Biochemist: The target is a hemerythrin-like domain-containing protein from Sphingobacterium, with this sequence: MEKFEDQWQDDDADVGRKVREATFNDEEIGRLREKLKSLLVKFAEHKLIEGELYPFFRDQKVQEEYDHTVLLIEKRHAEIKELFSVKDN

The binder is a nanobody, which starts as: EVQLVESGGGLVQPGGSLRLSCAASGFDFAFYDMSWVRQAPGKGLEWIGRISFFDFTFYNPSLKSLVTISRDNSKNTLYLQMNSLRAEDTATYYCATPARPLRIRTTLDYWGQGTTVTVSS

Predicted structure:
């Protein structure tokens, strides 16, 4: 069983709630999620792998754009989490 | 610790409807794909569908007209709506998630204990 890659180290429910709210309201993450939807709608074909339906892109440039968009979401999410994890005293 | 807890199972008459819930904790739920899988008595696992971290859904083609998957990230909860239930839908229903966020994944690494649905008149 693989461990979660970005597990929270802080069990404070208030910090977790603030990160979720900030992420939910973040305009850049929202735009990037809509971009992923658009790429799937416009370009994805679907195949069954072991009984599960998966998208794939025939066009390698579209696949690279999708992967890059996911990386941008990862980066922005990490930036938001850092805002609530680092405190100056 | 990662926890997935299904609920909402029970006895339902043929033709009925049922909504299952999966409560998630211990991880940043909004960034993970979530899946529903079922296992009828004496049978193998059957994938029902998946909802991505950006709310796009993928369904087993044989079940697509009968099920709807949704999520509420503010409540860390995944849902499965089932309609027009038949005796062959009798099964234990599991929610599951990959260990890696933000990627479409083939491996489901964490599973709940399941909730049992029995369709019988």

Where does it sit?

Structural biologist: Across several helices and a neighbouring stretch of strand. With each chain numbered sequentially, the target's helices offer nonpolar side chains such as Leu36, Leu40 and Ile73 among charged ones, and its strand presents Glu52, Leu53 and Tyr54. The starting model also touches the target's N-terminal segment. All structures and binding effects here are computed, not measured, and may be mistaken.

Biochemist: Our reference is the best design so far, initially the start. Binder Tyr32 in CDR1 rests against target Phe4, and Arg100 in CDR3 forms salt bridges with target Glu2 and Glu5. What is the verdict on Y32N+R100H: tighter, looser or the same?

Structural biologist: Much looser, by prediction. The variant has no reliable pose, so its contacts are unknown. Losing an aromatic ring and a positive charge could both matter, but their effects cannot be separated.

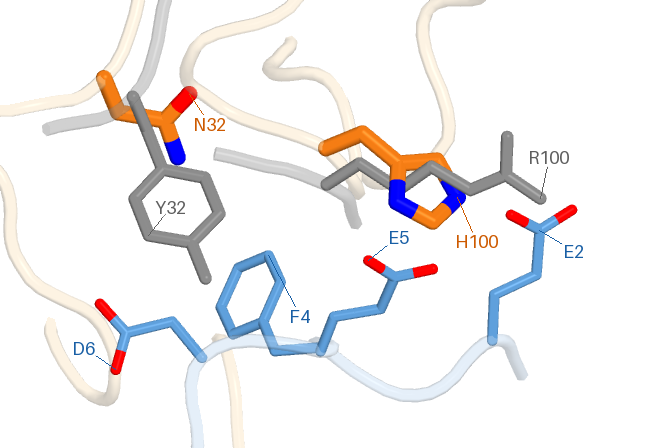
Y32N+R100H near target Glu2, Phe4 and Glu5, with old side chains gray, new ones orange and target residues blue. Throughout, dashed lines are the polar contacts of just the one model drawn; the discussion ignores those that don't recur across predictions.

Biochemist: The backbone of binder Thr106 in CDR3 hydrogen-bonds to target Tyr54. Does T106I strengthen binding?

Structural biologist: No, predicted binding weakens, and the binder's placement becomes uncertain. Isoleucine has the same backbone groups, so its extra bulk or missing hydroxyl may disturb the loop indirectly.

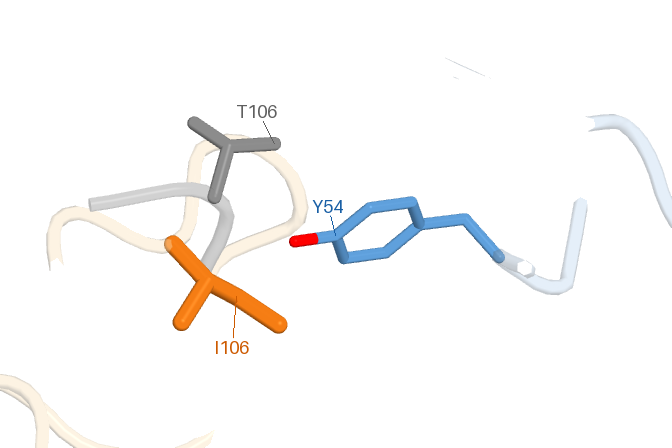
T106I, laid onto the reference pose, beside target Tyr54.

Biochemist: Binder Phe27 in CDR1 lies against target Phe4. If the reference acquires F27S, which way does binding move?

Structural biologist: Downward, the model suggests, with no dependable pose to inspect. A small polar serine may remove packing that supports either the contact or CDR1 itself.

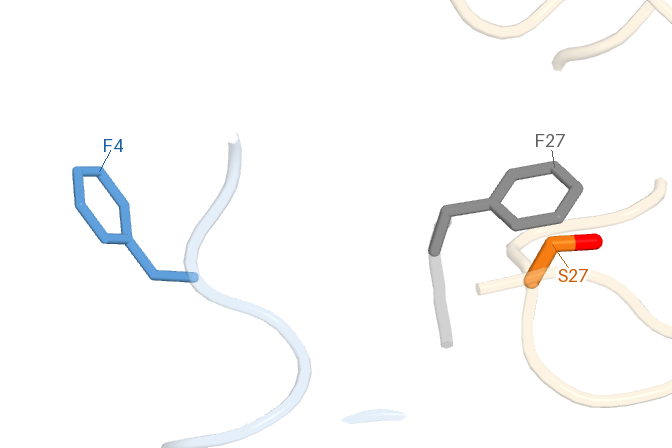
F27S beside target Phe4.

Biochemist: Back to binder Thr106 and its backbone bond to target Tyr54. Is binding better after T106G, or not?

Structural biologist: It is predicted to be worse, again without a settled pose. Since both a larger and a smaller residue fall short, threonine's particular size and hydroxyl may help shape this loop.

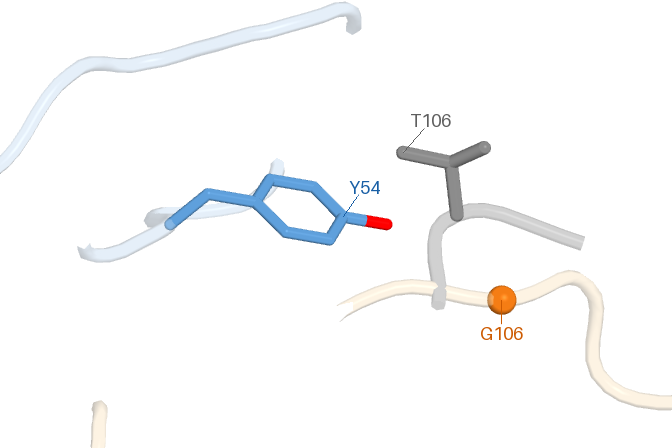
T106G beside target Tyr54.

Biochemist: What would F27M do to target engagement, replacing the binder ring that meets target Phe4?

Structural biologist: Weaker engagement is expected, and the new contacts cannot be assigned. Methionine is nonpolar, yet it loses ground as serine does, suggesting that the ring's shape matters in this reference.

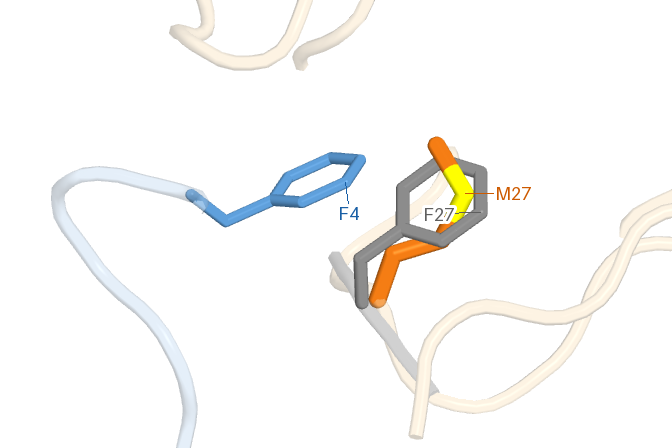
F27M, laid onto the reference pose, near target Phe4.

Biochemist: Binder Pro101 in CDR3 touches target Glu5. Would P101N tighten or loosen the grip?

Structural biologist: Loosen it, according to the prediction, which gives no trustworthy arrangement of the complex. Proline restricts the backbone, so asparagine may leave CDR3 less ready to bind.

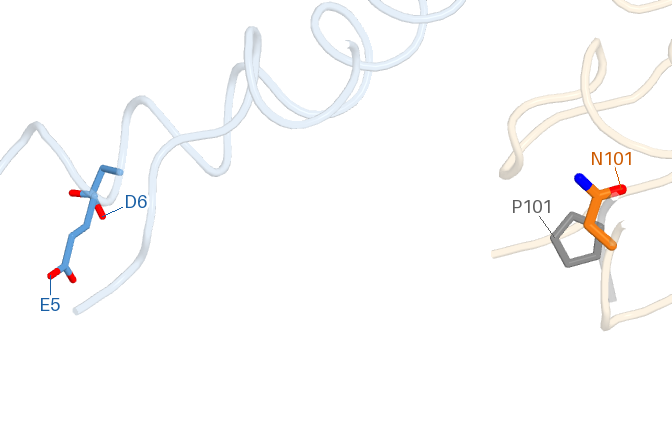
P101N near target Glu5 and Asp6.

Biochemist: Binder Phe54 in CDR2 lies along a target helix, against Arg33, Leu36, Lys37 and Leu40. Is F54L tighter, looser or the same?

Structural biologist: Tighter in the model, so it becomes the reference. Leu54 keeps those contacts except Leu40, and the binder shifts. Its Phe56 now reaches target Lys37 and its Phe58 reaches target Leu53, while its Val2, Phe27 and Tyr32 leave target Phe4. The smaller nonpolar side chain probably lets CDR2 seat better.

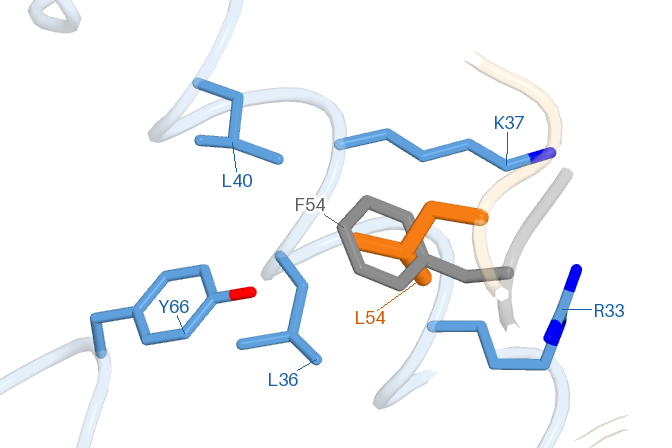
F54L among target Arg33, Leu36, Lys37 and Leu40.

Biochemist: Binder Ile104 in CDR3 contacts target Pro55 and Tyr66. Does I104L strengthen binding?

Structural biologist: Yes, predicted binding strengthens, and the mutation is kept. Leu104 still meets target Tyr66 but trades Pro55 for Phe57. Moving the branch farther from the backbone may fit these aromatic residues better, outweighing lost contacts from binder Phe31 to target Ile29 and binder Trp47 to target Leu53.

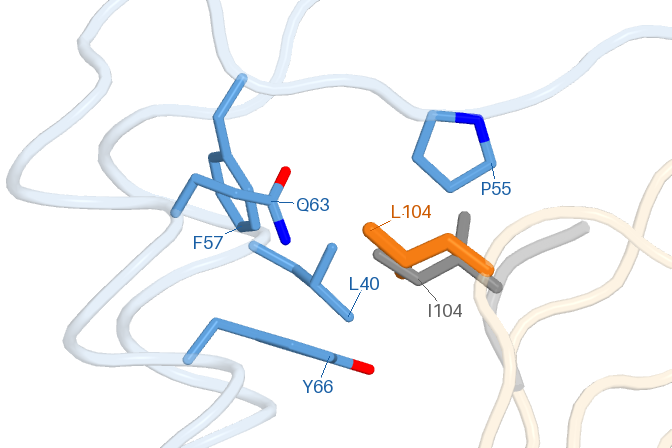
I104L among target Pro55, Phe57 and Tyr66.

Biochemist: Next door, binder Arg105 leans on target Ile49 and Tyr54. Where would binding move with R105L?

Structural biologist: Probably nowhere; the prediction is about flat, and the reference stays. Leu105 retains target Tyr54 and loses Ile49, so the positive charge appears dispensable.

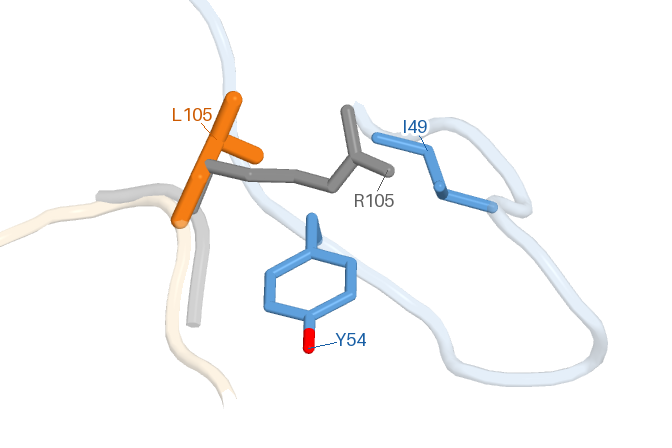
R105L beside target Ile49 and Tyr54.

Biochemist: Binder Leu54 touches target Arg33, Leu36 and Lys37, while binder Arg105 covers target Ile49 and Tyr54. Is binding better after L54F+R105G?

Structural biologist: No, it is computed to be far worse. In a shifted pose, Phe54 meets target Lys37 and Leu40, and Gly105 only grazes target Tyr54 and Pro55. The reference's salt bridges from binder Asp28 to target Lys81 and binder Asp55 to target Arg33 disappear. Phenylalanine already trails leucine here, and glycine may add to the cost, though its share is not isolated.

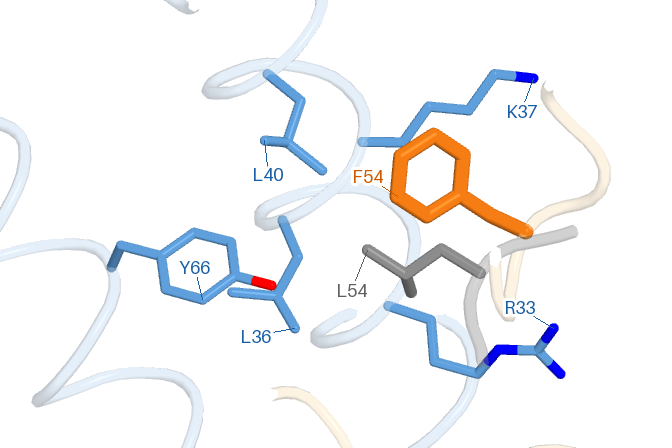
L54F among target Arg33, Leu36, Lys37 and Leu40.

Biochemist: What follows for engagement if L54Q replaces that same binder leucine against target Arg33, Leu36 and Lys37?

Structural biologist: Much weaker engagement is predicted. Gln54 hydrogen-bonds to the backbone of target Arg33 and touches Leu40, but the salt bridges from binder Asp28 and Asp55 are lost again. A polar amide seems a poor substitute for nonpolar packing on this helix, even with a new hydrogen bond.

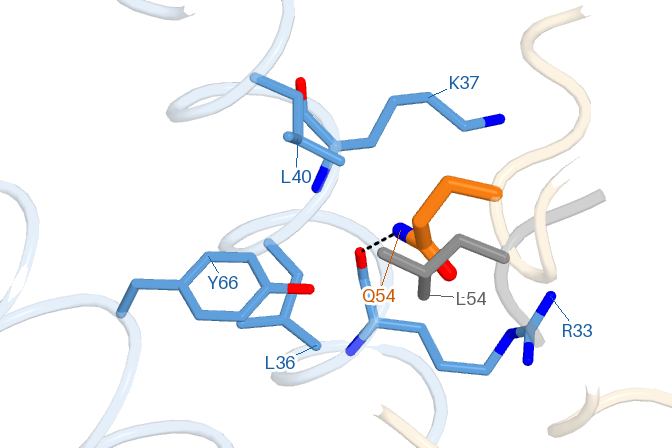
L54Q among target Arg33, Leu36, Lys37 and Leu40.

Biochemist: Binder Arg50 in CDR2 engages the target strand through a salt bridge with Glu52, a hydrogen bond to the Leu53 backbone and contact with Tyr54. Would R50V tighten or loosen the grip?

Structural biologist: Loosen it, in the model. Val50 makes no lasting target contact, and the binder shifts, bringing its Val2 and Phe27 back to target Phe4. Valine presumably lacks the reach, charge and hydrogen-bond donors to hold the strand.

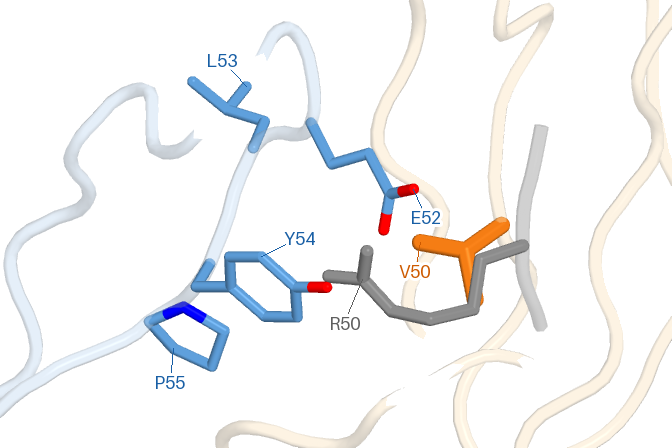
R50V near target Glu52, Leu53 and Tyr54.

Biochemist: And the verdict on L54G, which removes the binder side chain lying against target Arg33, Leu36 and Lys37?

Structural biologist: Far looser, as computed. Gly54 scarcely reaches target Arg33, the pose moves, and binder Asp28 and Asp55 lose their salt bridges. Taken with phenylalanine and glutamine, this suggests a preference for a medium-sized nonpolar side chain.

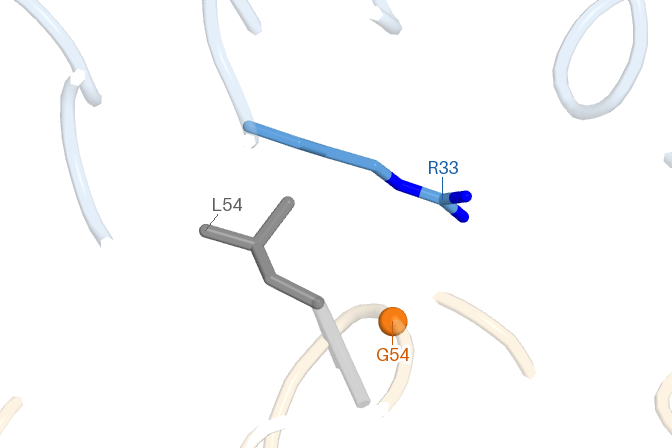
L54G near target Arg33, with the old binder laid onto the new pose.

Biochemist: Binder Ala30 in CDR1 just brushes target Arg33. Does A30M strengthen binding?

Structural biologist: Yes, it is predicted to, and this variant becomes the reference. Met30 lies against target Thr23, Phe24 and Arg33, and its backbone hydrogen-bonds to that arginine. Binder Phe31 regains target Ile29, while framework residues Asn73 and Ser74 reach target Phe24. The long, flexible side chain probably fills space that alanine leaves empty.

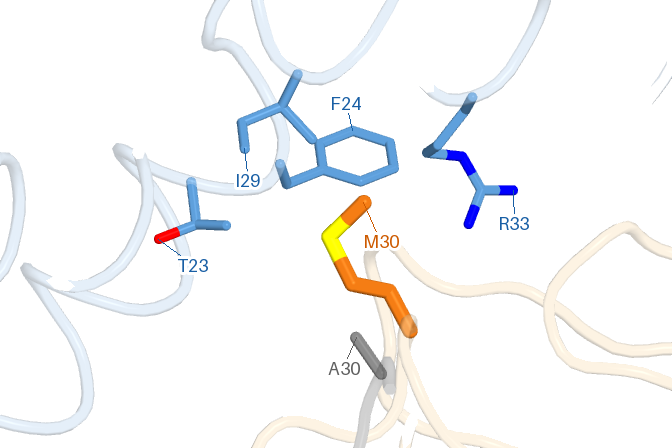
A30M among target Thr23, Phe24, Ile29 and Arg33.

Biochemist: Binder Phe58 in CDR2 touches target Leu53 and Pro55, and binder Arg105 still meets target Ile49 and Tyr54. Which way would F58Y+R105I move binding?

Structural biologist: Upward, by prediction, and both mutations carry forward. Tyr58 keeps its partners and adds target His46, while Ile105 holds both of arginine's partners. The hydroxyl may extend the ring's reach, and isoleucine may suit the nonpolar patch, but neither can be credited alone.

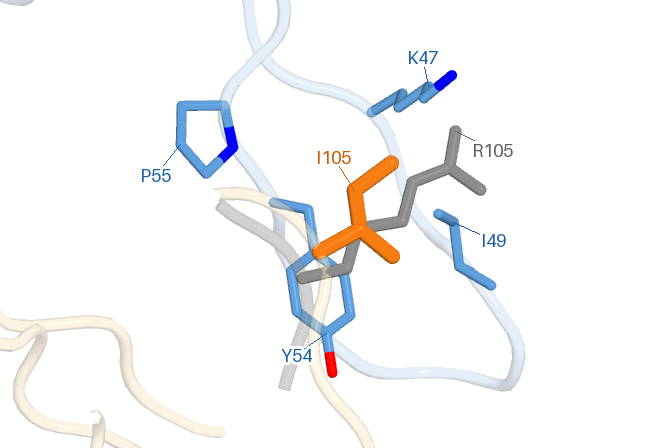
R105I beside target Ile49 and Tyr54.

Biochemist: Binder Arg50 still pairs with target Glu52 and contacts Leu53 and Tyr54. Is binding better after R50E, or not?

Structural biologist: It is expected to be far worse. Glu50 loses those interactions and puts a negative charge near target Glu52. Valine merely removes the attraction, whereas glutamate likely adds repulsion.

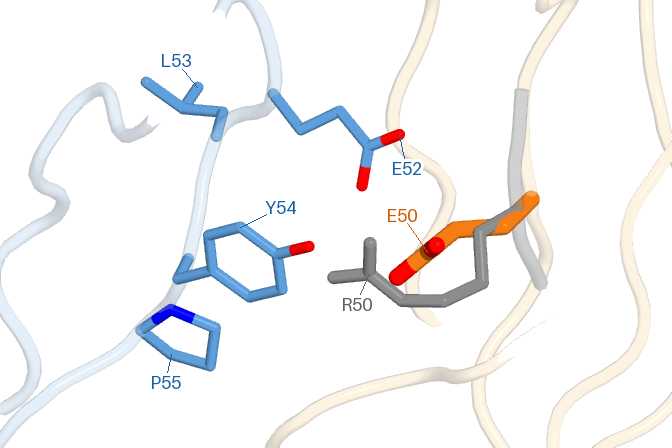
R50E near target Glu52, Leu53 and Tyr54.

Biochemist: Binder Leu108 in CDR3 makes only glancing contact with target Glu52. What does L108M mean for engagement?

Structural biologist: Essentially no predicted change, so leucine stays. Met108 touches the same glutamate just as lightly, and probably neither side chain contributes much to the interface.

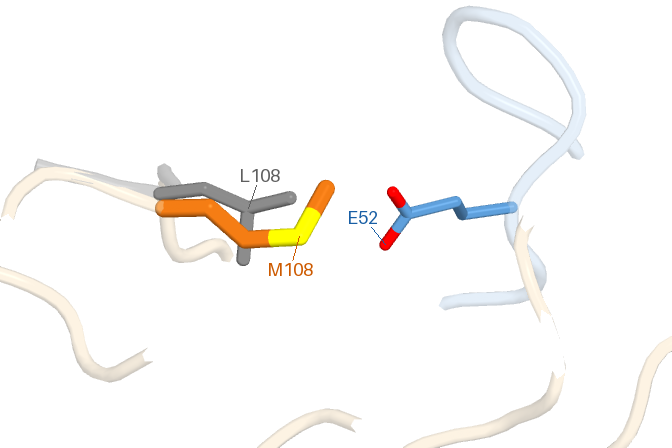
L108M near target Glu52.

Biochemist: Binder Leu104 sits against target Phe57 and Tyr66. Would L104I tighten or loosen the grip?

Structural biologist: The modelled grip loosens, so the reference stands. Ile104 keeps target Tyr66 but returns from Phe57 to Pro55. Binder Ser74 loses target Phe24, and a salt bridge gained between binder Arg103 and target Glu74 does not make up the difference. This agrees with the forward swap: where the side chain branches seems to matter.

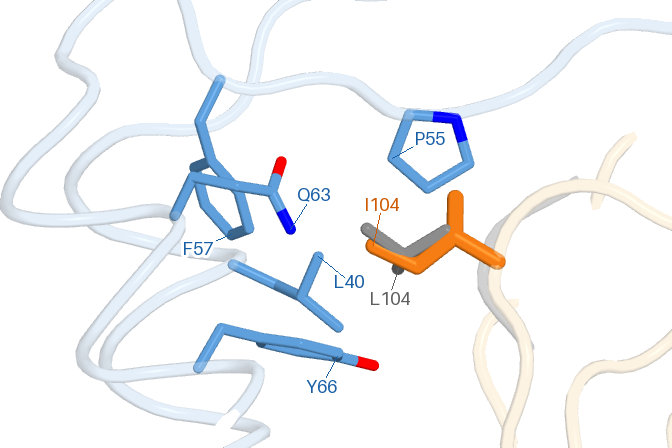
L104I among target Pro55, Phe57 and Tyr66.

Biochemist: Which design comes out best overall?

Structural biologist: The one carrying A30M+F54L+F58Y+I104L+R105I. It is predicted to bind far better than the start, with a confidently modelled interface. Its sequence is: EVQLVESGGGLVQPGGSLRLSCAASGFDFMFYDMSWVRQAPGKGLEWIGRISFLDFTYYNPSLKSLVTISRDNSKNTLYLQMNSLRAEDTATYYCATPARPLRLITTLDYWGQGTTVTVSS

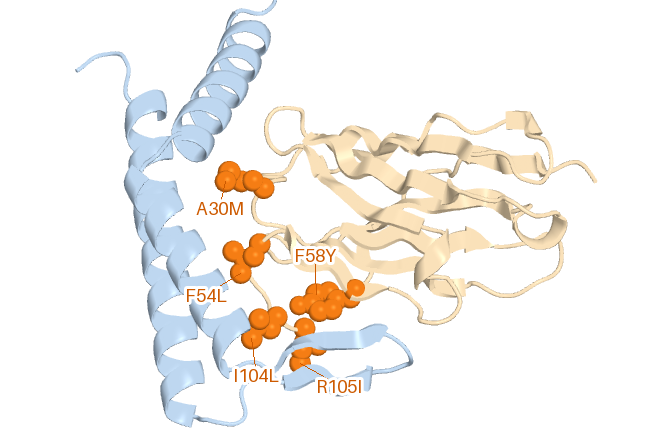
The whole final complex, with the target pale blue, the binder pale orange and side chains that differ from the start as orange spheres.

Biochemist: So what does this target want from a binder?

Structural biologist: The predictions favor well-fitted nonpolar side chains along the helices. That means methionine at binder position 30, reaching target Thr23 and Phe24, leucine at 54 against target Arg33, Leu36 and Lys37, and leucine at 104 against target Tyr66 and the loop residue Phe57. On the strand, they favor binder Arg50 opposite target Glu52, Thr106 beside target Tyr54, and the binder's Tyr58 and Ile105 as a pair.

Binder Phe31, Phe53, Phe56 and Leu102 add packing in the model, and Asp28 and Asp55 add salt bridges, though no variant tests them. Methionine at binder position 108 makes little difference.

The predictions argue against valine or a negative charge at binder position 50, phenylalanine, glutamine or glycine at 54, isoleucine at 104, and isoleucine or glycine at 106. They also favor keeping binder Phe27, Pro101 and the Tyr32 and Arg100 pair, although that evidence comes from the starting design and these residues lie outside the final modelled interface.